The surface covered by this binder lay mostly on the β-strands of a cupin type-1 domain-containing protein from Bacillales. It offered an exposed strand backbone for hydrogen bonding and a patch of aromatic and aliphatic side chains.

Target sequence: MTRHVYHPRKQAERIAGLGVANVSSLELPLLQGMMMSEIHLERGKGLSPHSHPDTDELCYVIHGEISYFLVDPHTHQNLVYQLVPGQVIHAPIDWCHWITALTPGTILLLIYNTERPHQMDIAPVWAYTLTGPEALQCNSTIAKPHSKALIAPVPLHKKMESDASDEPMPAPPLLMTGYPNNKTTRSR

Starting design, an 87-residue minibinder: MSERTRNTMRELARLAFENGLMSFLVYNEETDRLKVYLGKTGPDGILNTAIVKLDLRKLTLEEMIERVREGIEEVLERNRRDEEARR

In silico complex, binder last:
Amino acid sequence: MTRHVYHPRKQAERIAGLGVANVSSLELPLLQGMMMSEIHLERGKGLSPHSHPDTDELCYVIHGEISYFLVDPHTHQNLVYQLVPGQVIHAPIDWCHWITALTPGTILLLIYNTERPHQMDIAPVWAYTLTGPEALQCNSTIAKPHSKALIAPVPLHKKMESDASDEPMPAPPLLMTGYPNNKTTRSR
Amino acid sequence: MSERTRNTMRELARLAFENGLMSFLVYNEETDRLKVYLGKTGPDGILNTAIVKLDLRKLTLEEMIERVREGIEEVLERNRRDEEARR
């Protein structure tokens, strides 16, 4: 019964231009302290703004190109990077980030240093972003993100059918970007 | 960055906000170019996006507003299609 090999692409779900294939202890029973997701995105699709209070996230671009957005919660600096295949970006714990696919057939590998990442989705009352030092000032002129109950978790939280639950979400961090709606994020 | 440019960015961000979209604006002072990233979360956390690239040396405010409105409509149409596809 001990499974050491798993083929995530044979079990990927596809919803509206997003394919997600998780690899956790559900798929590899002896796995501890880590998880990964392979994400497939069509051009113009992405992952909604969110943060992880309990893990770092690495994003490795396998194919295609993306824009990756980061908000530093300490300086309030808004950062945007365009990544090509072979590049890796790090979203530290609690940093709000979002991703948009710039090319068709975009494939990403997300890696977490926990088996069950929690996710906080962020209401998308967005601050505009300025390049460089002026990014710290864009949030002073835009409505604060509001805290909304998450509509559906991304695959990174709740629900025990592998990870099911609907529990109250903490208030989003101040100076948040994003607009929460139904999503496939799961945690636990 | 000039006060006129700041006001332009505020107006474009407000336009996205009034239509229920999030926006992310990146201004390059060296080229006087502005990228407007527009997004709306659809069902199940899937994000629909558009990018509007504006050259402030070549465009009036009215022209920039029109281009951003076009991007907003693109995002809203994709969101509507995703909602219909869910059943």

All structures and changes in binding described here were computed, and none was measured experimentally.

In the starting model, the binder's third strand paired with the target backbone at Gly44 and Gly46. Its first two strands covered target Phe69, Val80 and Trp98, and its second helix reached target Lys45. Each variant was made from, and compared with, the best design so far, called the template.

Leu47→Ile altered a third-strand residue that hydrogen-bonded through its backbone to target Gly46 and lay against target Gly46, Leu47 and Ser48. Predicted binding was reduced, and leucine stayed. The variant could not be placed reliably on the target; branching closer to the backbone may have fitted this site poorly.

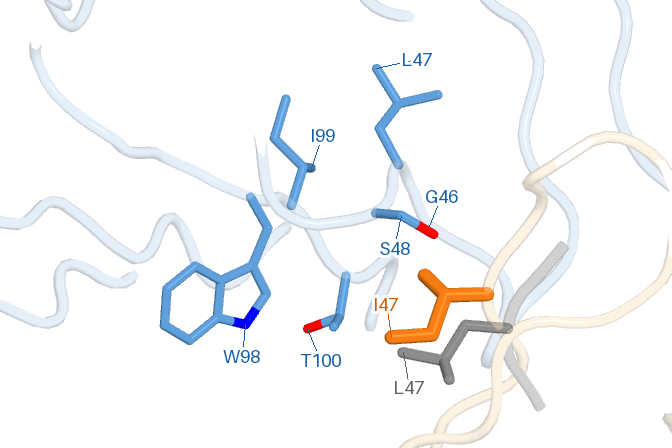
Binder Leu47→Ile near target Gly46, Leu47 and Ser48, with the old side chain in gray, the new one in orange and target residues in blue. Here and below, any dashes link polar atoms that lie close in one sampled model; a bond that most other predictions lack is treated as absent in the text.

Arg86→Pro replaced a residue at the end of the binder's second helix that had no consistent target contact. The substitution reduced predicted binding and was dropped. The binding mode became uncertain. No lost contact explained this, although proline, lacking a backbone NH, might have disturbed the helix end.

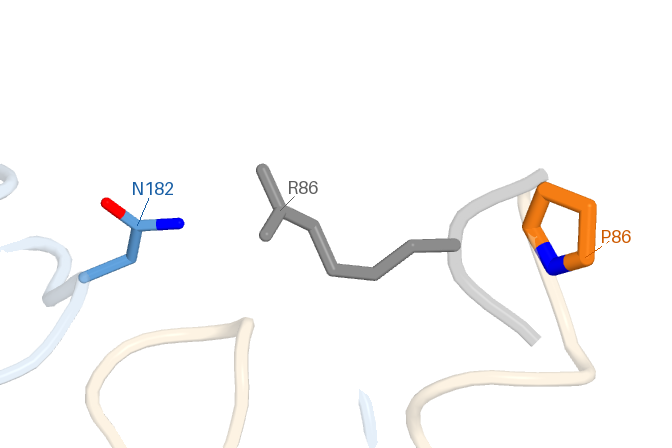
Binder Arg86→Pro, overlaid on the template's pose, with target Asn182.

In the binder's first strand, Phe24→Val exchanged a ring that rested on target Phe69, Asn78 and Trp98. Predicted binding improved greatly, and this variant became the template. Valine touched target Phe69 and Thr131, and the binder shifted so that its Phe17 met target Tyr128. The smaller side chain probably let the sheet settle better against an already bulky aromatic patch.

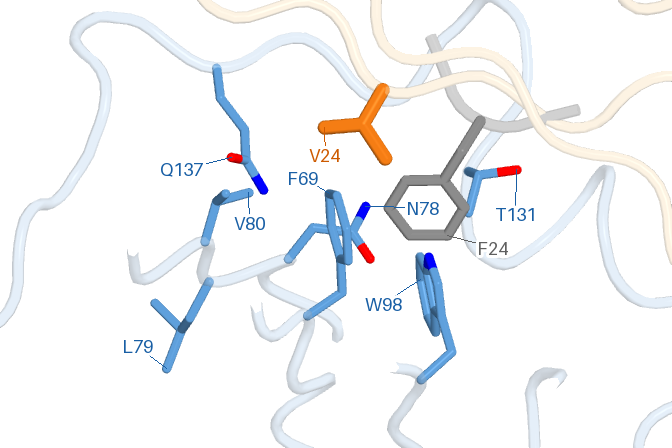
Binder Phe24→Val among target Phe69, Asn78, Trp98 and Thr131.

Asn48→Glu changed a third-strand residue that hydrogen-bonded to target Lys45. A large reduction in predicted binding followed, so asparagine was retained. No dependable arrangement of the complex emerged. Although glutamate could in principle pair with lysine, the shorter, neutral amide seemed to suit this position better.

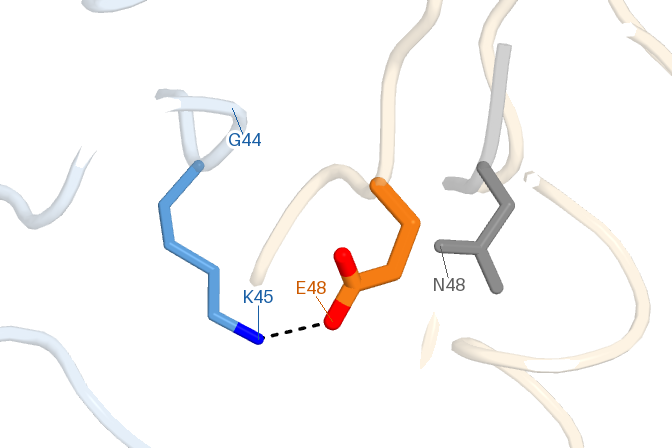
Binder Asn48→Glu beside target Gly44 and Lys45.

Tyr37→His was made in the binder's second strand, where tyrosine leaned on target Phe69. It improved predicted binding and was carried forward. Histidine kept the same partner in a shifted pose. The contacts gave no clear explanation, but a smaller ring may have been easier to accommodate.

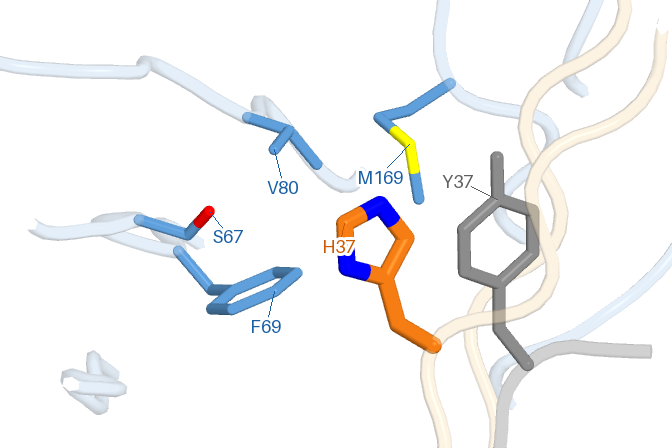
Binder Tyr37→His with target Ser67, Phe69 and Val80.

Leu47→Asn put an amide on the third strand, where leucine still paired with target Gly46 and covered target Leu47 and Ser48. Predicted binding was sharply reduced, and the template stood. The modelled placement was unreliable. Asparagine is not far from leucine in shape, so its polarity was a likely liability at this packed site.

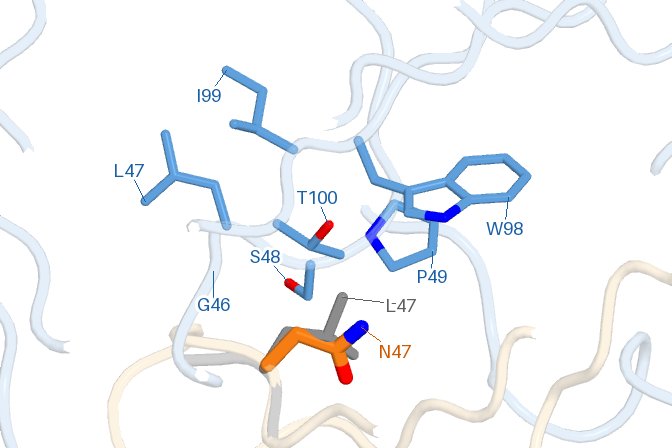
Binder Leu47→Asn, superimposed on the template's pose, near target Gly46, Leu47, Ser48 and Trp98.

Ile46→Val removed one carbon from the neighbouring binder residue, which contacted target Ala16 and Leu18. The variant showed improved predicted binding and took over as the template. Valine kept both contacts and added target Lys45, while a shift brought binder Asp44 against target Ile15. The trim apparently allowed a better fit while preserving a β-branched side chain suited to a strand.

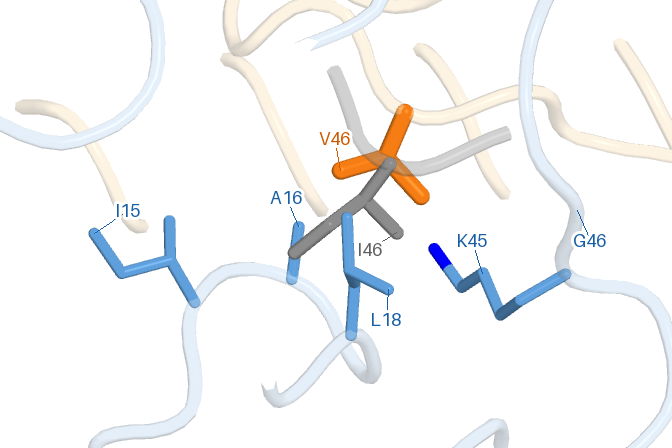
Binder Ile46→Val facing target Ile15, Ala16, Leu18 and Lys45.

Val24→Phe restored the original ring in the first strand, where valine was touching target Phe69. This greatly reduced predicted binding, and valine was kept. Phenylalanine reached target Phe69, Asn78 and Val80, and binder Met22 gained target Ala127, but binder Val46 lost target Ala16. The added bulk probably displaced the binder at a cost that the new contacts could not repay.

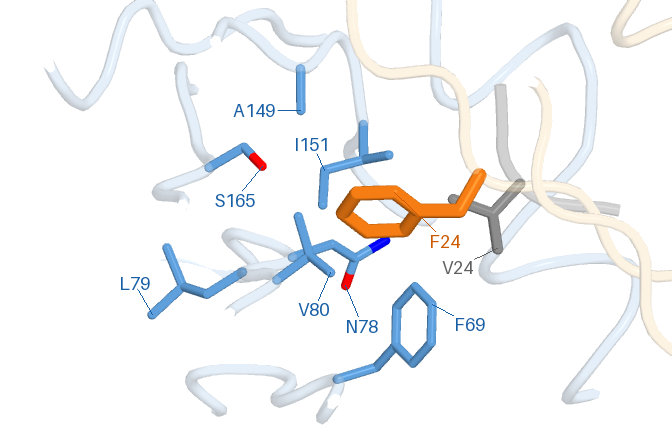
Binder Val24→Phe alongside target Phe69, Asn78 and Val80.

Leu47→Ala shortened the binder side chain lying on target Gly46 and Leu47. Predicted binding was much reduced, and the substitution was set aside. Alanine preserved the backbone hydrogen bond but packed only against target Gly46. Binder Gly45 gained a backbone bond to target Ser48, while binder Asp44 lost target Ile15 and binder Val46 lost target Ala16 and Lys45. Strand pairing seemed insufficient without leucine's nonpolar bulk.

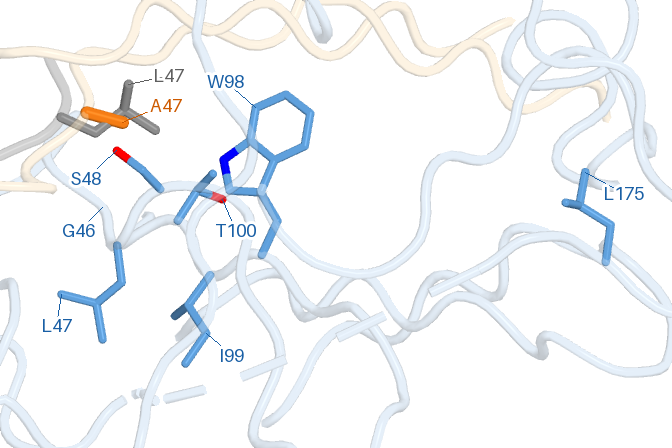
Binder Leu47→Ala with target Gly46, Leu47, Ser48 and Trp98.

Thr41→Asp introduced a charge at a second-strand position that hydrogen-bonded to target Ser48. The result was a large reduction in predicted binding, so threonine remained. Aspartate also bonded to that serine, but the binder moved and its Val46 parted from target Ala16 and Lys45. The carboxylate may have required a different geometry or been costly to shield from water.

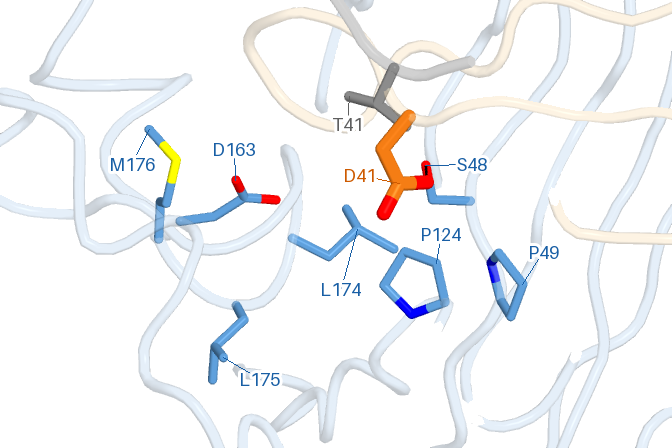
Binder Thr41→Asp near target Ser48, Pro49 and Pro124.

In the binder's first helix, Ala13→Asp replaced a methyl group that sat against target Pro133. Predicted binding was strongly reduced, and the variant was discarded. Aspartate found no lasting partner. Binder Thr41 and Gly45 gained contacts with target Ser48, but binder Asp44 and Val46 lost theirs with target Ile15, Ala16 and Lys45. A charge beside the nonpolar proline ring plausibly pushed the binder out of position.

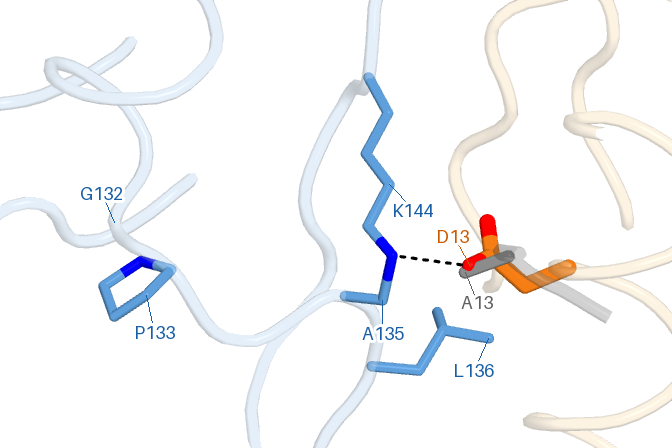
Binder Ala13→Asp beside target Gly132, Pro133 and Leu136.

Tyr27→Lys concerned a first-strand residue with no persistent contact on the target. Predicted binding was essentially unchanged, and the template kept tyrosine. Lysine likewise stayed unengaged, although the pose moved and binder Asn48 no longer packed against target Lys45. Position 27 probably contributed little to the interface.

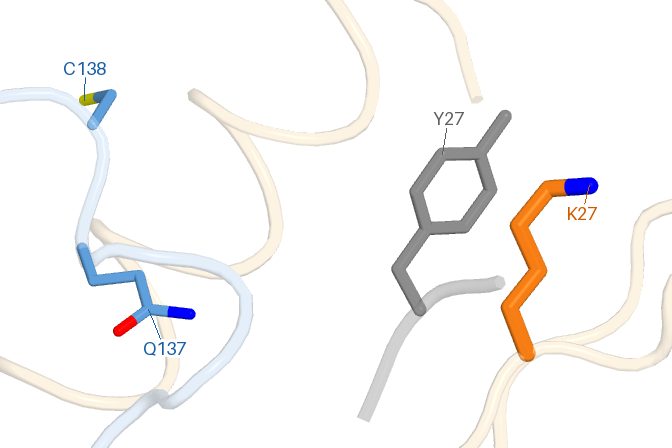
Binder Tyr27→Lys with target Gln137 and Cys138.

Met22→Leu changed a first-strand side chain that spanned target Pro49, Trp98 and Thr131. With leucine, predicted binding was reduced, so methionine stayed. The first two contacts survived and the third disappeared, while binder Thr41 and Gly45 gained contacts with target Ser48. Methionine's longer, flexible chain may have followed this surface more closely.

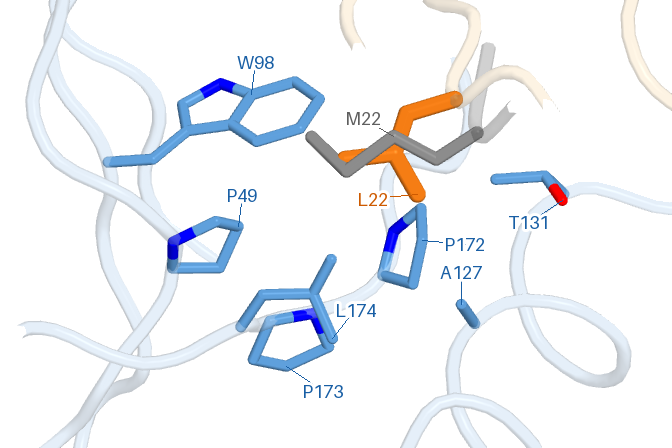
Binder Met22→Leu among target Pro49, Trp98 and Thr131.

Thr49→Ser and Arg78→Met were introduced together. Binder Thr49, in the third strand, hydrogen-bonded to the backbone of target Gly44 through both its own backbone and its hydroxyl, and touched target Thr100. Binder Arg78, in the second helix, lay against target Lys45. The pair improved predicted binding, and both entered the template.

Serine preserved threonine's interactions, methionine covered target Gly44 as well as Lys45, and binder Val24 gained target Trp98. Removing a positive charge beside the lysine could have helped, but neither substitution was tested alone, so the gain could not be assigned to either.

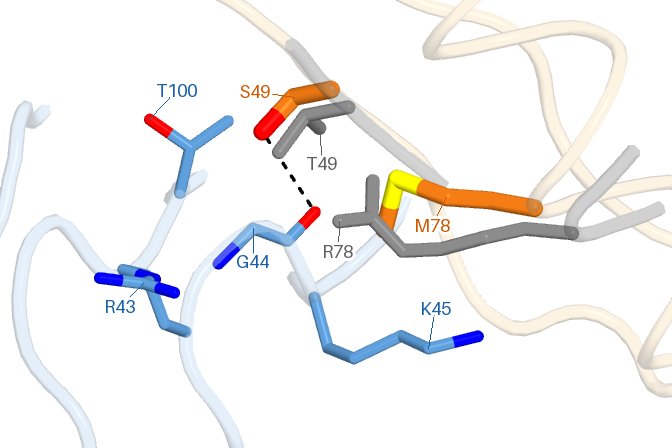
Binder Thr49→Ser and Arg78→Met around target Arg43, Gly44, Lys45 and Thr100.

Thr41→Asp was then made in this template, where the binder's threonine packed against target Ser48. Predicted binding was reduced, and the substitution was not adopted. Aspartate hydrogen-bonded to the serine, as did the backbones of binder Gly45 and Val46, and binder Leu47 reached target Trp98. However, binder Asp44 left target Ile15, and binder Val46 left target Ala16 and Lys45. The extra hydrogen bonds apparently did not offset the lost packing.

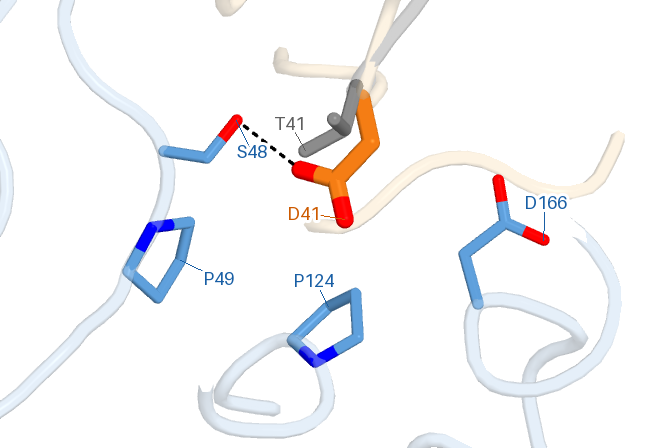
Binder Thr41→Asp near target Ser48 and Pro49, with the template overlaid on the variant's pose.

Asp82→Lys reversed the charge of a second-helix residue that formed a salt bridge with target Lys45. Predicted binding was greatly reduced, and aspartate was retained. The binder adopted a different pose, with the new lysine against target Ala16 and the bridge gone. Exchanging attraction for repulsion was the likely cause.

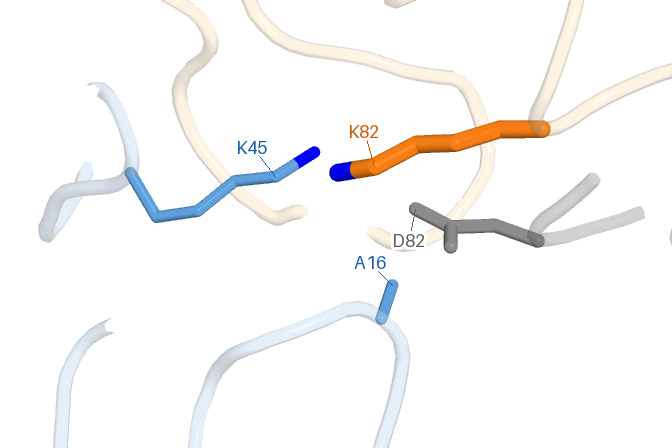
Binder Asp82→Lys with target Ala16 and Lys45.

The best design overall carried Phe24→Val, Tyr37→His, Ile46→Val, Thr49→Ser and Arg78→Met. Its predicted binding was greatly improved over the start, and its interface was modelled with confidence.

Final sequence: MSERTRNTMRELARLAFENGLMSVLVYNEETDRLKVHLGKTGPDGVLNSAIVKLDLRKLTLEEMIERVREGIEEVLEMNRRDEEARR

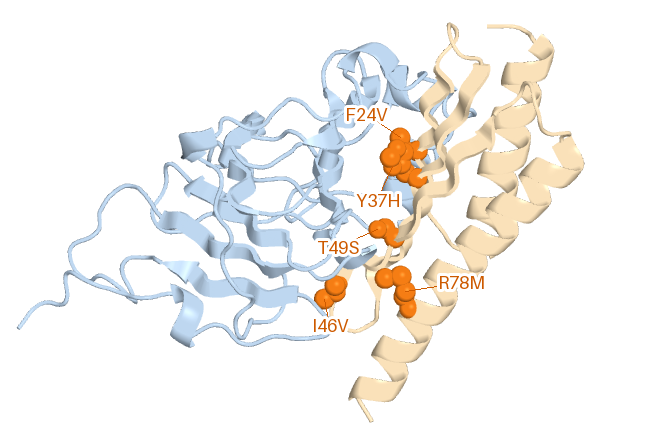
The whole final complex, with the target in pale blue, the binder in pale orange and side chains that differ from the start as orange spheres.

Against this target, the predictions favored a binder strand paired with target Gly44 and Gly46 and supported by closely fitted side chains. On the binder, that meant a compact valine at 46, leucine at 47, a neutral amide at 48 and a small hydroxyl residue at 49. Target Lys45 was best served by a hydrogen bond from binder Asn48 and a salt bridge from binder Asp82. Binder Met78 also packed there, though its benefit was seen only together with Ser49.

Over target Phe69 and Trp98, the models preferred modest bulk: valine at binder position 24, histidine at 37 and a flexible methionine at 22. The final model also placed binder Phe17 on target Tyr128 and binder Val26 on target Val80, with salt bridges from binder Arg10 and Lys35 to target Glu134 and Asp166, respectively; none of these was varied.

The predictions disfavored a large ring at binder position 24, leucine at 22, and isoleucine, asparagine or alanine at 47. They also weighed against acidic residues at 13, 41 and 48, a positive charge at 82 and proline at 86. Variants that gained local contacts while pulling binder Val46 away from target Ala16 consistently had reduced predicted binding, suggesting that the fit of the whole sheet mattered more than any added contact.